# Side-chain swaps in an antibody against a DUF3846 domain-containing protein

Target sequence: MIASPIEILIIRQDGSYQIEKVPSDIKRLSNLVGGHLQAKTTNSATLWFNSHGKREKLPTNYMATYLWWKLDPASESRDTISGPCVITGPANDVLEATDIYPDVLDLHAAMDLAHEEVRP

Starting antibody Fv: VH: QVQLVQSGAEVKKPGSSVKVSCKASGGSYRLQTVSWVRQAPGQGLEYLGEVFLNLGITNYNKKFKGRVTITADKSTSTAYMELSSLRSEDTAVYYCARTVYIRGPSPRYENYWGQGTMVTVSS VL: DVVMTQSPLSLPVTLGQPASISCRSSQSVVDPLFFRLLNWFQQRPGQSPRRLIYKISKRDSGVPDRFSGSGSGTDFTLKISRVEAEDVGVYYCMQESLSHQTFGQGTKLEIK

Predicted complex (target, then binder):
Amino acid sequence: MIASPIEILIIRQDGSYQIEKVPSDIKRLSNLVGGHLQAKTTNSATLWFNSHGKREKLPTNYMATYLWWKLDPASESRDTISGPCVITGPANDVLEATDIYPDVLDLHAAMDLAHEEVRP
Amino acid sequence: QVQLVQSGAEVKKPGSSVKVSCKASGGSYRLQTVSWVRQAPGQGLEYLGEVFLNLGITNYNKKFKGRVTITADKSTSTAYMELSSLRSEDTAVYYCARTVYIRGPSPRYENYWGQGTMVTVSS
Amino acid sequence: DVVMTQSPLSLPVTLGQPASISCRSSQSVVDPLFFRLLNWFQQRPGQSPRRLIYKISKRDSGVPDRFSGSGSGTDFTLKISRVEAEDVGVYYCMQESLSHQTFGQGTKLEIK
């Protein structure tokens, strides 16, 4: 009922994004990604997405996938993220989302600026 | 003004290792990446790898097959590059370069280079 | 991996005349998010490299407007509209990708 708001980054499969402050709860995260919530945790962030996204034929989320690979290089080319993706700080032991780190927001902003130059 | 100051020149024997440091001073703690680039005498520039200093995330040129190790110490704003199993063809000037993302109404990247560190590998 | 090929490798130019340097990549520097981008660097004699152009056509801070970059796909060009004495040096293109940077061989610009 009463999670303190956390700052999150929402990346959609078309590369559009929002930075929002939202209550930290699983139901909200699940709604943002369209259900079947899954988390991929790195040392610096957790990426939340629909685990059935490929099965549901949701488009590949290239920005979220590349951000994930940048945050966890061992994952590069092993898997992709489909559908909307929410990025938070590293989830804790009870799978609670935390504030996104400013440095992760900066990394995303740098990647988005590079993308913006050549956008159709 | 941001300055990148590198450690001094080194003479090394084949098979040994070298560790070059790159310290940022006079600037923001928002250092985004430190890249390492080398230049053999009379030759062009060659990328070795990079580290995102604040998160410690590294990427490497796979040509070097794990001979390059890049680390960072955020508390001192210092990045390190270690090249192992040195060969004579590793003789080069080693540069660090910092790319900084500037937020604001005119977002941009700024790019700064260290003075270079000569590493000579000879028998 | 991507190979960047510059042309010419040596470029003697008369002061005040234009100069043009070509860079071609072995693979398109475009991907779904356009992160494979093209930069240009200048290295004056005895100095560290300096970035001139990033993201194909954006001039870095303090770079004179006589420098311009253009291109797409695999073909890129750096132009200097009027060469000045201070422009002597070696110019490198560099593709930037998600995990890797690749430099061209360099083009040595000299004043005739």

The site was mostly helical. One target stretch offered Tyr62, Tyr66, Trp69 and Lys70, while another ran from acidic Asp103 and Asp106 into a nonpolar patch around Ala110, Leu113 and Ala114.

HC and LC mark the antibody's heavy and light chains, each numbered sequentially. All structures and binding effects here were computed, not measured.

## LC Pro32 to Met and LC Leu33 to Tyr

Swapping LC Pro32 to Met and LC Leu33 to Tyr appeared inconsequential for predicted binding. The proline had grazed target Tyr62, Tyr66 and His115, whereas methionine found no steady partner. Tyrosine kept leucine's contacts with target Tyr62 and His115 and hydrogen-bonded to the latter, but lost Tyr66. Gains and losses may have cancelled, and the start remained the working design.

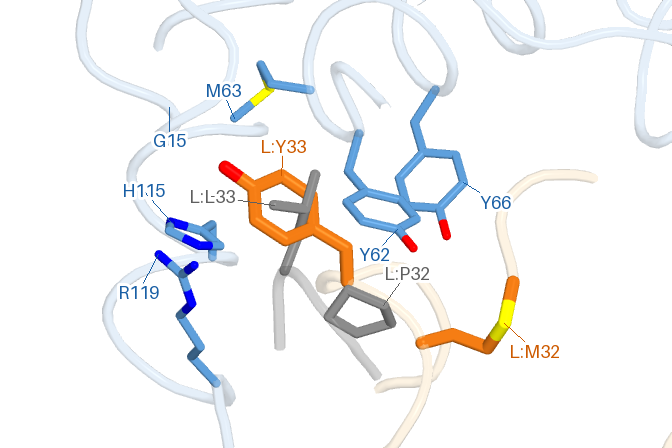
LC Pro32 to Met and LC Leu33 to Tyr near target Tyr62, Tyr66 and His115, with old side chains gray, new ones orange and target residues blue. Only one of the repeated predictions is pictured each time, with dashes for its possible hydrogen bonds; some don't hold up in repeat predictions, and the text doesn't count them.

## HC Tyr109 to Phe and LC Phe34 to Leu

With HC Tyr109 to Phe and LC Phe34 to Leu, predicted binding improved. Removing the hydroxyl cost HC 109 a hydrogen bond to the backbone of target Ala110, but the ring now met Ala114 as well as Ala110 and Leu113. LC 34 let go of target Val118, and LC Phe35 of target Met111. This mutant alone could not apportion the credit, and both swaps entered the working design.

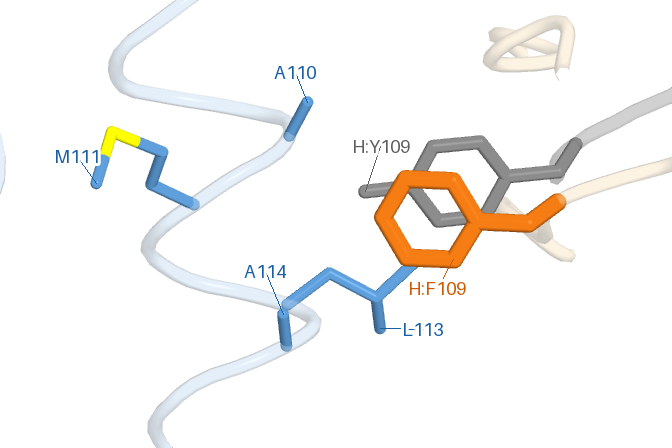
HC Tyr109 to Phe beside target Ala110, Leu113 and Ala114.

## HC Phe109 to Leu

The HC Phe109 to Leu mutant kept its predicted affinity. Leucine held target Ala110 and Ala114 but lost Leu113. New contacts elsewhere, including a backbone hydrogen bond from LC Leu98 to target Lys70, may have compensated. Phenylalanine stayed.

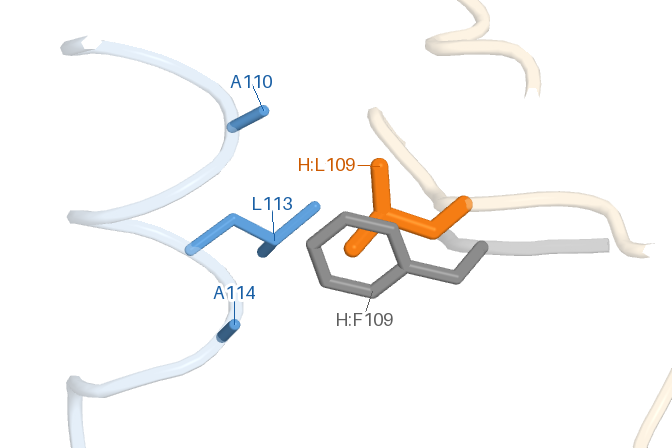
HC Phe109 to Leu with target Ala110, Leu113 and Ala114.

## HC Phe109 to Glu

HC Phe109 to Glu appeared detrimental to modelled binding. Where the ring had covered target Ala110, Leu113 and Ala114, glutamate made no lasting contact. A carboxylate is costly to pull out of water, and this nonpolar patch probably offered nothing in return.

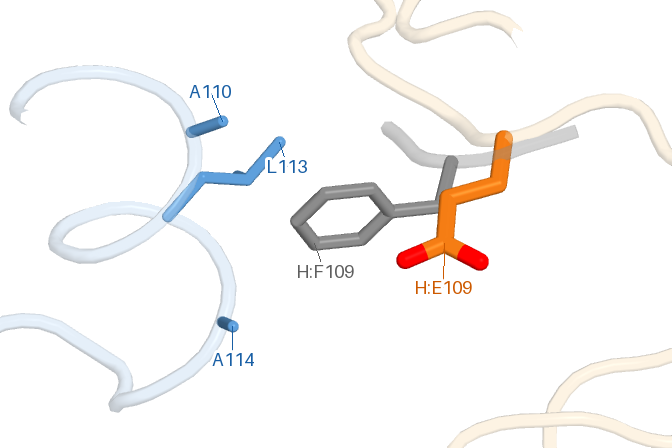
HC Phe109 to Glu near target Ala110, Leu113 and Ala114.

## LC Leu98 to Tyr

Under LC Leu98 to Tyr, computed binding was impaired. Leucine had rested against target Tyr66 and Trp69. Tyrosine kept Tyr66 but traded Trp69 for packing and a backbone hydrogen bond with Lys70. The compact leucine may have fitted that aromatic pair better, and it was retained.

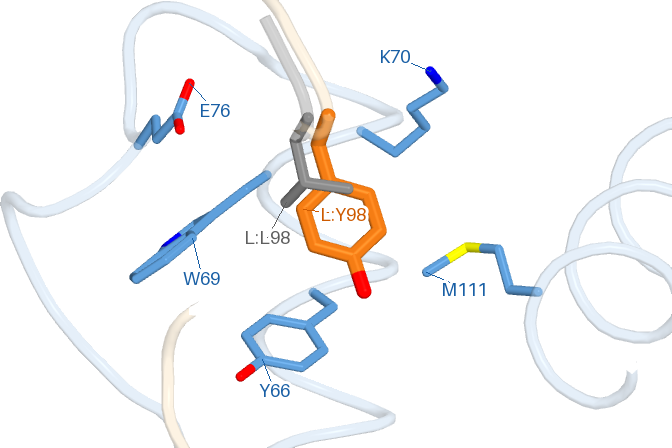
LC Leu98 to Tyr among target Tyr66, Trp69 and Lys70.

## HC Arg103 to Pro

The HC Arg103 to Pro mutant held on to its expected affinity. Arginine's salt bridge to target Asp106 vanished, and proline made no stable contact of its own. The bridge may have been worth little here, where HC Arg30 also paired with that aspartate. The swap was not carried forward.

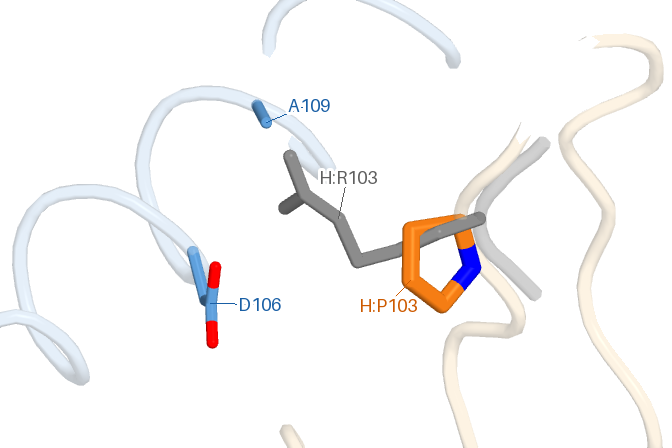
HC Arg103 to Pro near target Asp106 and Ala109.

## HC Arg30 to Ser

HC Arg30 to Ser appeared beneficial to predicted binding and joined the working design. A salt bridge with target Asp106 gave way to a glancing touch, while HC Asn59 picked up target Pro73 and LC Phe35 picked up target His115. Those gains had also appeared in mutants that did not improve, so they were an incomplete explanation. Perhaps two arginines had crowded one aspartate.

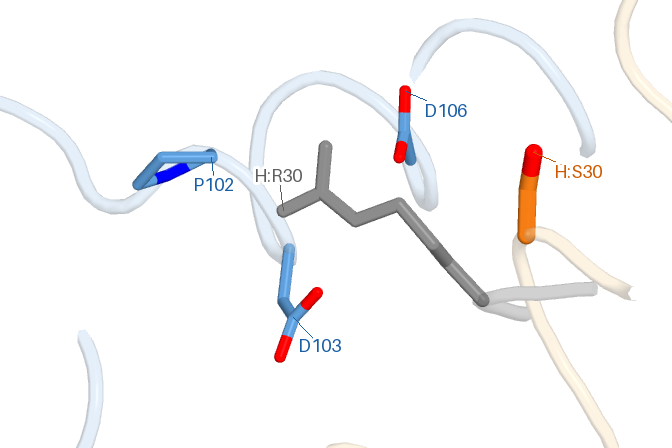
HC Arg30 to Ser beside target Asp103 and Asp106.

## HC Leu55 to Tyr

With HC Leu55 to Tyr, modelled binding was severely impaired. Tyrosine kept leucine's contacts with target Ser44 and Asp103 and added Val104. HC Ser30 and HC Asn54 gained hydrogen bonds, but the framework residue HC Lys74 lost its salt bridge to target Asp103. The larger ring may have disturbed the fit around that aspartate, outweighing the added contacts.

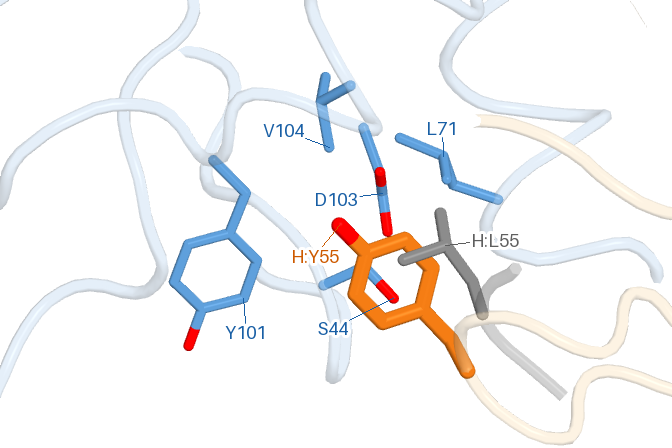
HC Leu55 to Tyr with target Ser44, Asp103 and Val104.

## HC Phe109 to Leu, alongside HC Ser30

Made on the working design that now carried HC Ser30, the HC Phe109 to Leu mutant lost predicted affinity. Both side chains touched target Ala110, Leu113 and Ala114, so the contacts did not explain the drop. Leucine's earlier tolerance had not transferred to this background.

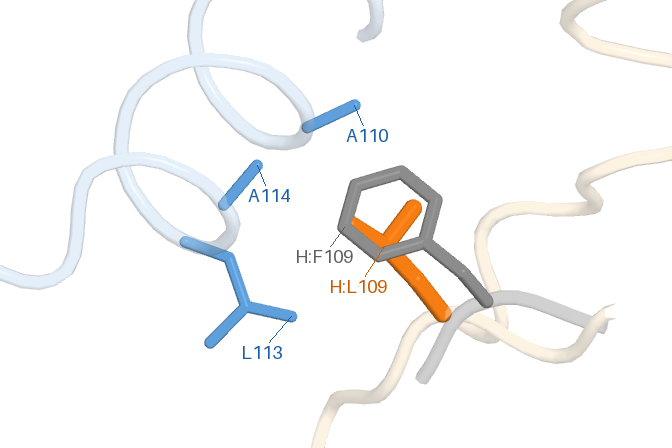
HC Phe109 to Leu beside target Ala110, Leu113 and Ala114.

## HC Arg103 to Gly and LC Leu33 to Phe

Together, HC Arg103 to Gly and LC Leu33 to Phe appeared harmful to computed binding. Glycine gave up the salt bridge to target Asp106, while phenylalanine kept target Tyr62 and added Thr80. With HC Arg30 already gone, the bridge may have mattered more, but neither swap was tested alone.

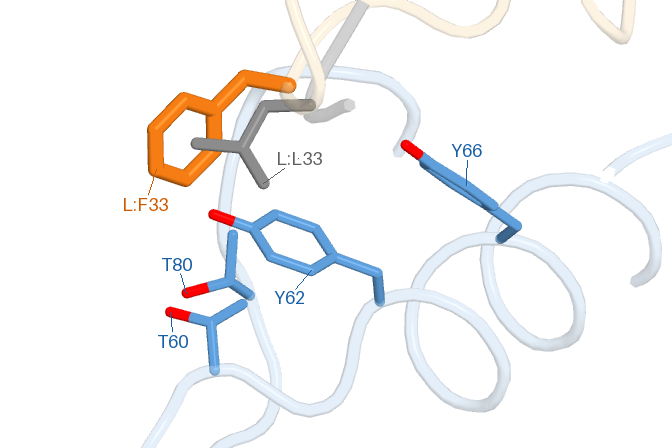
LC Leu33 to Phe near target Tyr62 and Thr80.

## HC Phe109 to Tyr

Under HC Phe109 to Tyr, predicted binding was weakened. The restored hydroxyl again hydrogen-bonded to the backbone of target Ala110, and contact with Ala114 was lost. This reversal isolated half of the earlier double swap, suggesting that phenylalanine had contributed and that nonpolar coverage was worth more here than the hydrogen bond.

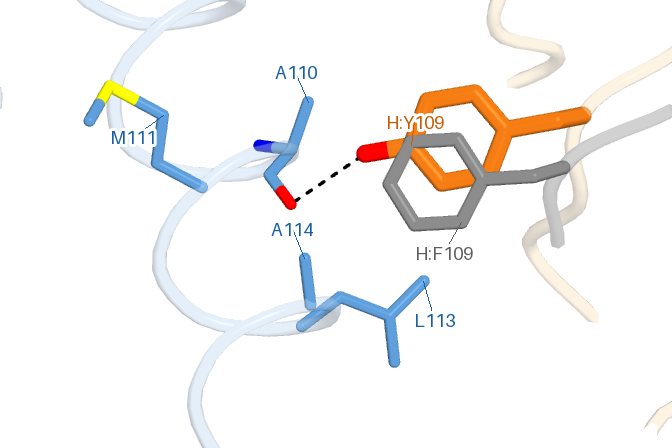
HC Phe109 to Tyr with target Ala110, Leu113 and Ala114.

## HC Phe52 to Ile

The HC Phe52 to Ile mutant gained predicted affinity and became the working design. Phenylalanine had leaned on target Leu107, whereas isoleucine lay against target Lys70. HC Leu55 also lost touch with target Ser44. The branched side chain may have supported the lysine's hydrocarbon stem while its charged tip paired with HC Glu50.

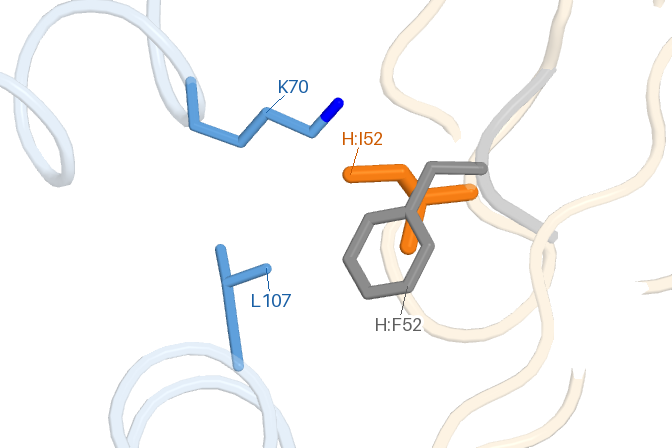
HC Phe52 to Ile near target Lys70 and Leu107.

## HC Tyr101 to Phe

HC Tyr101 to Phe appeared neutral for modelled binding. Either ring covered target Ala109, Ala110 and Leu113, suggesting that the hydroxyl was dispensable. HC Arg103 gained contacts with target Leu105 and Asp106 to no evident benefit, and tyrosine stayed.

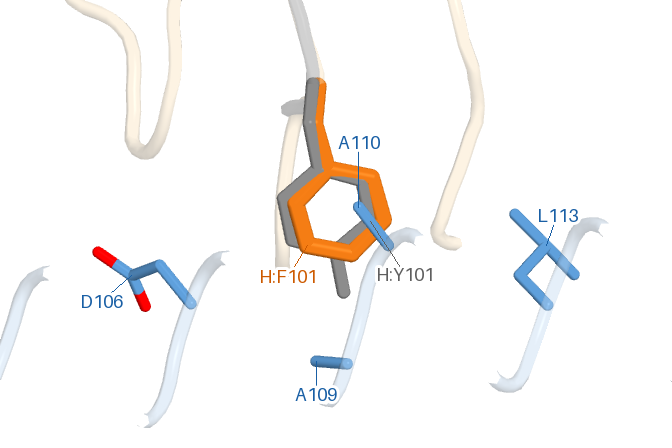
HC Tyr101 to Phe beside target Ala109, Ala110 and Leu113.

## LC Phe35 to Arg

With LC Phe35 to Arg, expected binding was preserved. Arginine lost the ring's contact with target Tyr66 but still lay against His115, so an aromatic side chain seemed optional here. The working design was unchanged.

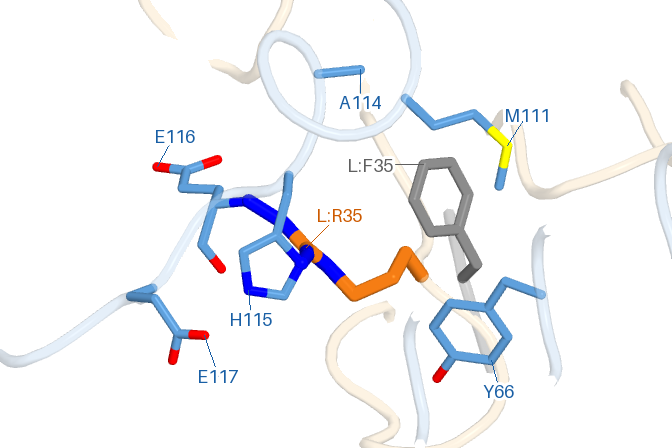
LC Phe35 to Arg near target Tyr66 and His115.

## HC Arg108 to Lys and LC Leu37 to Gln

The mutant combining HC Arg108 to Lys with LC Leu37 to Gln kept its computed affinity. Before and after, HC 108 only brushed target Leu113 and LC 37 only skimmed target Ala114, with glutamine also grazing Val118. Both positions seemed peripheral, and neither swap was kept.

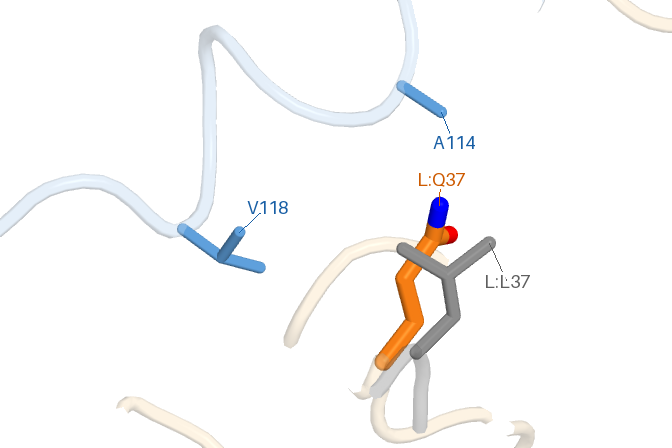
LC Leu37 to Gln near target Ala114 and Val118.

## The resulting design

The best design carried HC Arg30 to Ser, HC Phe52 to Ile, HC Tyr109 to Phe and LC Phe34 to Leu. It was predicted to bind far better than the start, and its interface was modelled with confidence.

Final sequence: VH: QVQLVQSGAEVKKPGSSVKVSCKASGGSYSLQTVSWVRQAPGQGLEYLGEVILNLGITNYNKKFKGRVTITADKSTSTAYMELSSLRSEDTAVYYCARTVYIRGPSPRFENYWGQGTMVTVSS VL: DVVMTQSPLSLPVTLGQPASISCRSSQSVVDPLLFRLLNWFQQRPGQSPRRLIYKISKRDSGVPDRFSGSGSGTDFTLKISRVEAEDVGVYYCMQESLSHQTFGQGTKLEIK

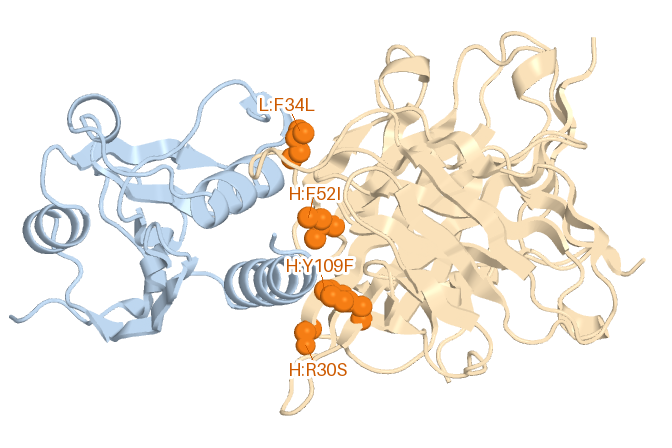
The whole final complex, with the target pale blue, the antibody pale orange and side chains that differ from the start as orange spheres.

## What this target wants

The predictions favored aromatic rings over the target's nonpolar patch from Ala109 to Ala114: phenylalanine at HC 109, and tyrosine or phenylalanine at HC 101. Around target Tyr66, Trp69 and Lys70, they preferred aliphatic LC Leu98 and HC Ile52, with HC Glu50 supplying a countercharge. At target Asp103 and Asp106, the favored arrangement combined salt bridges from HC Lys74 and HC Arg103 with a small HC Ser30.

They argued against glutamate or tyrosine at HC 109, where leucine was also unreliable, and against bulky rings at HC 52, LC 98 and especially HC 55. An extra hydrogen bond or salt bridge was no guarantee of better predicted binding.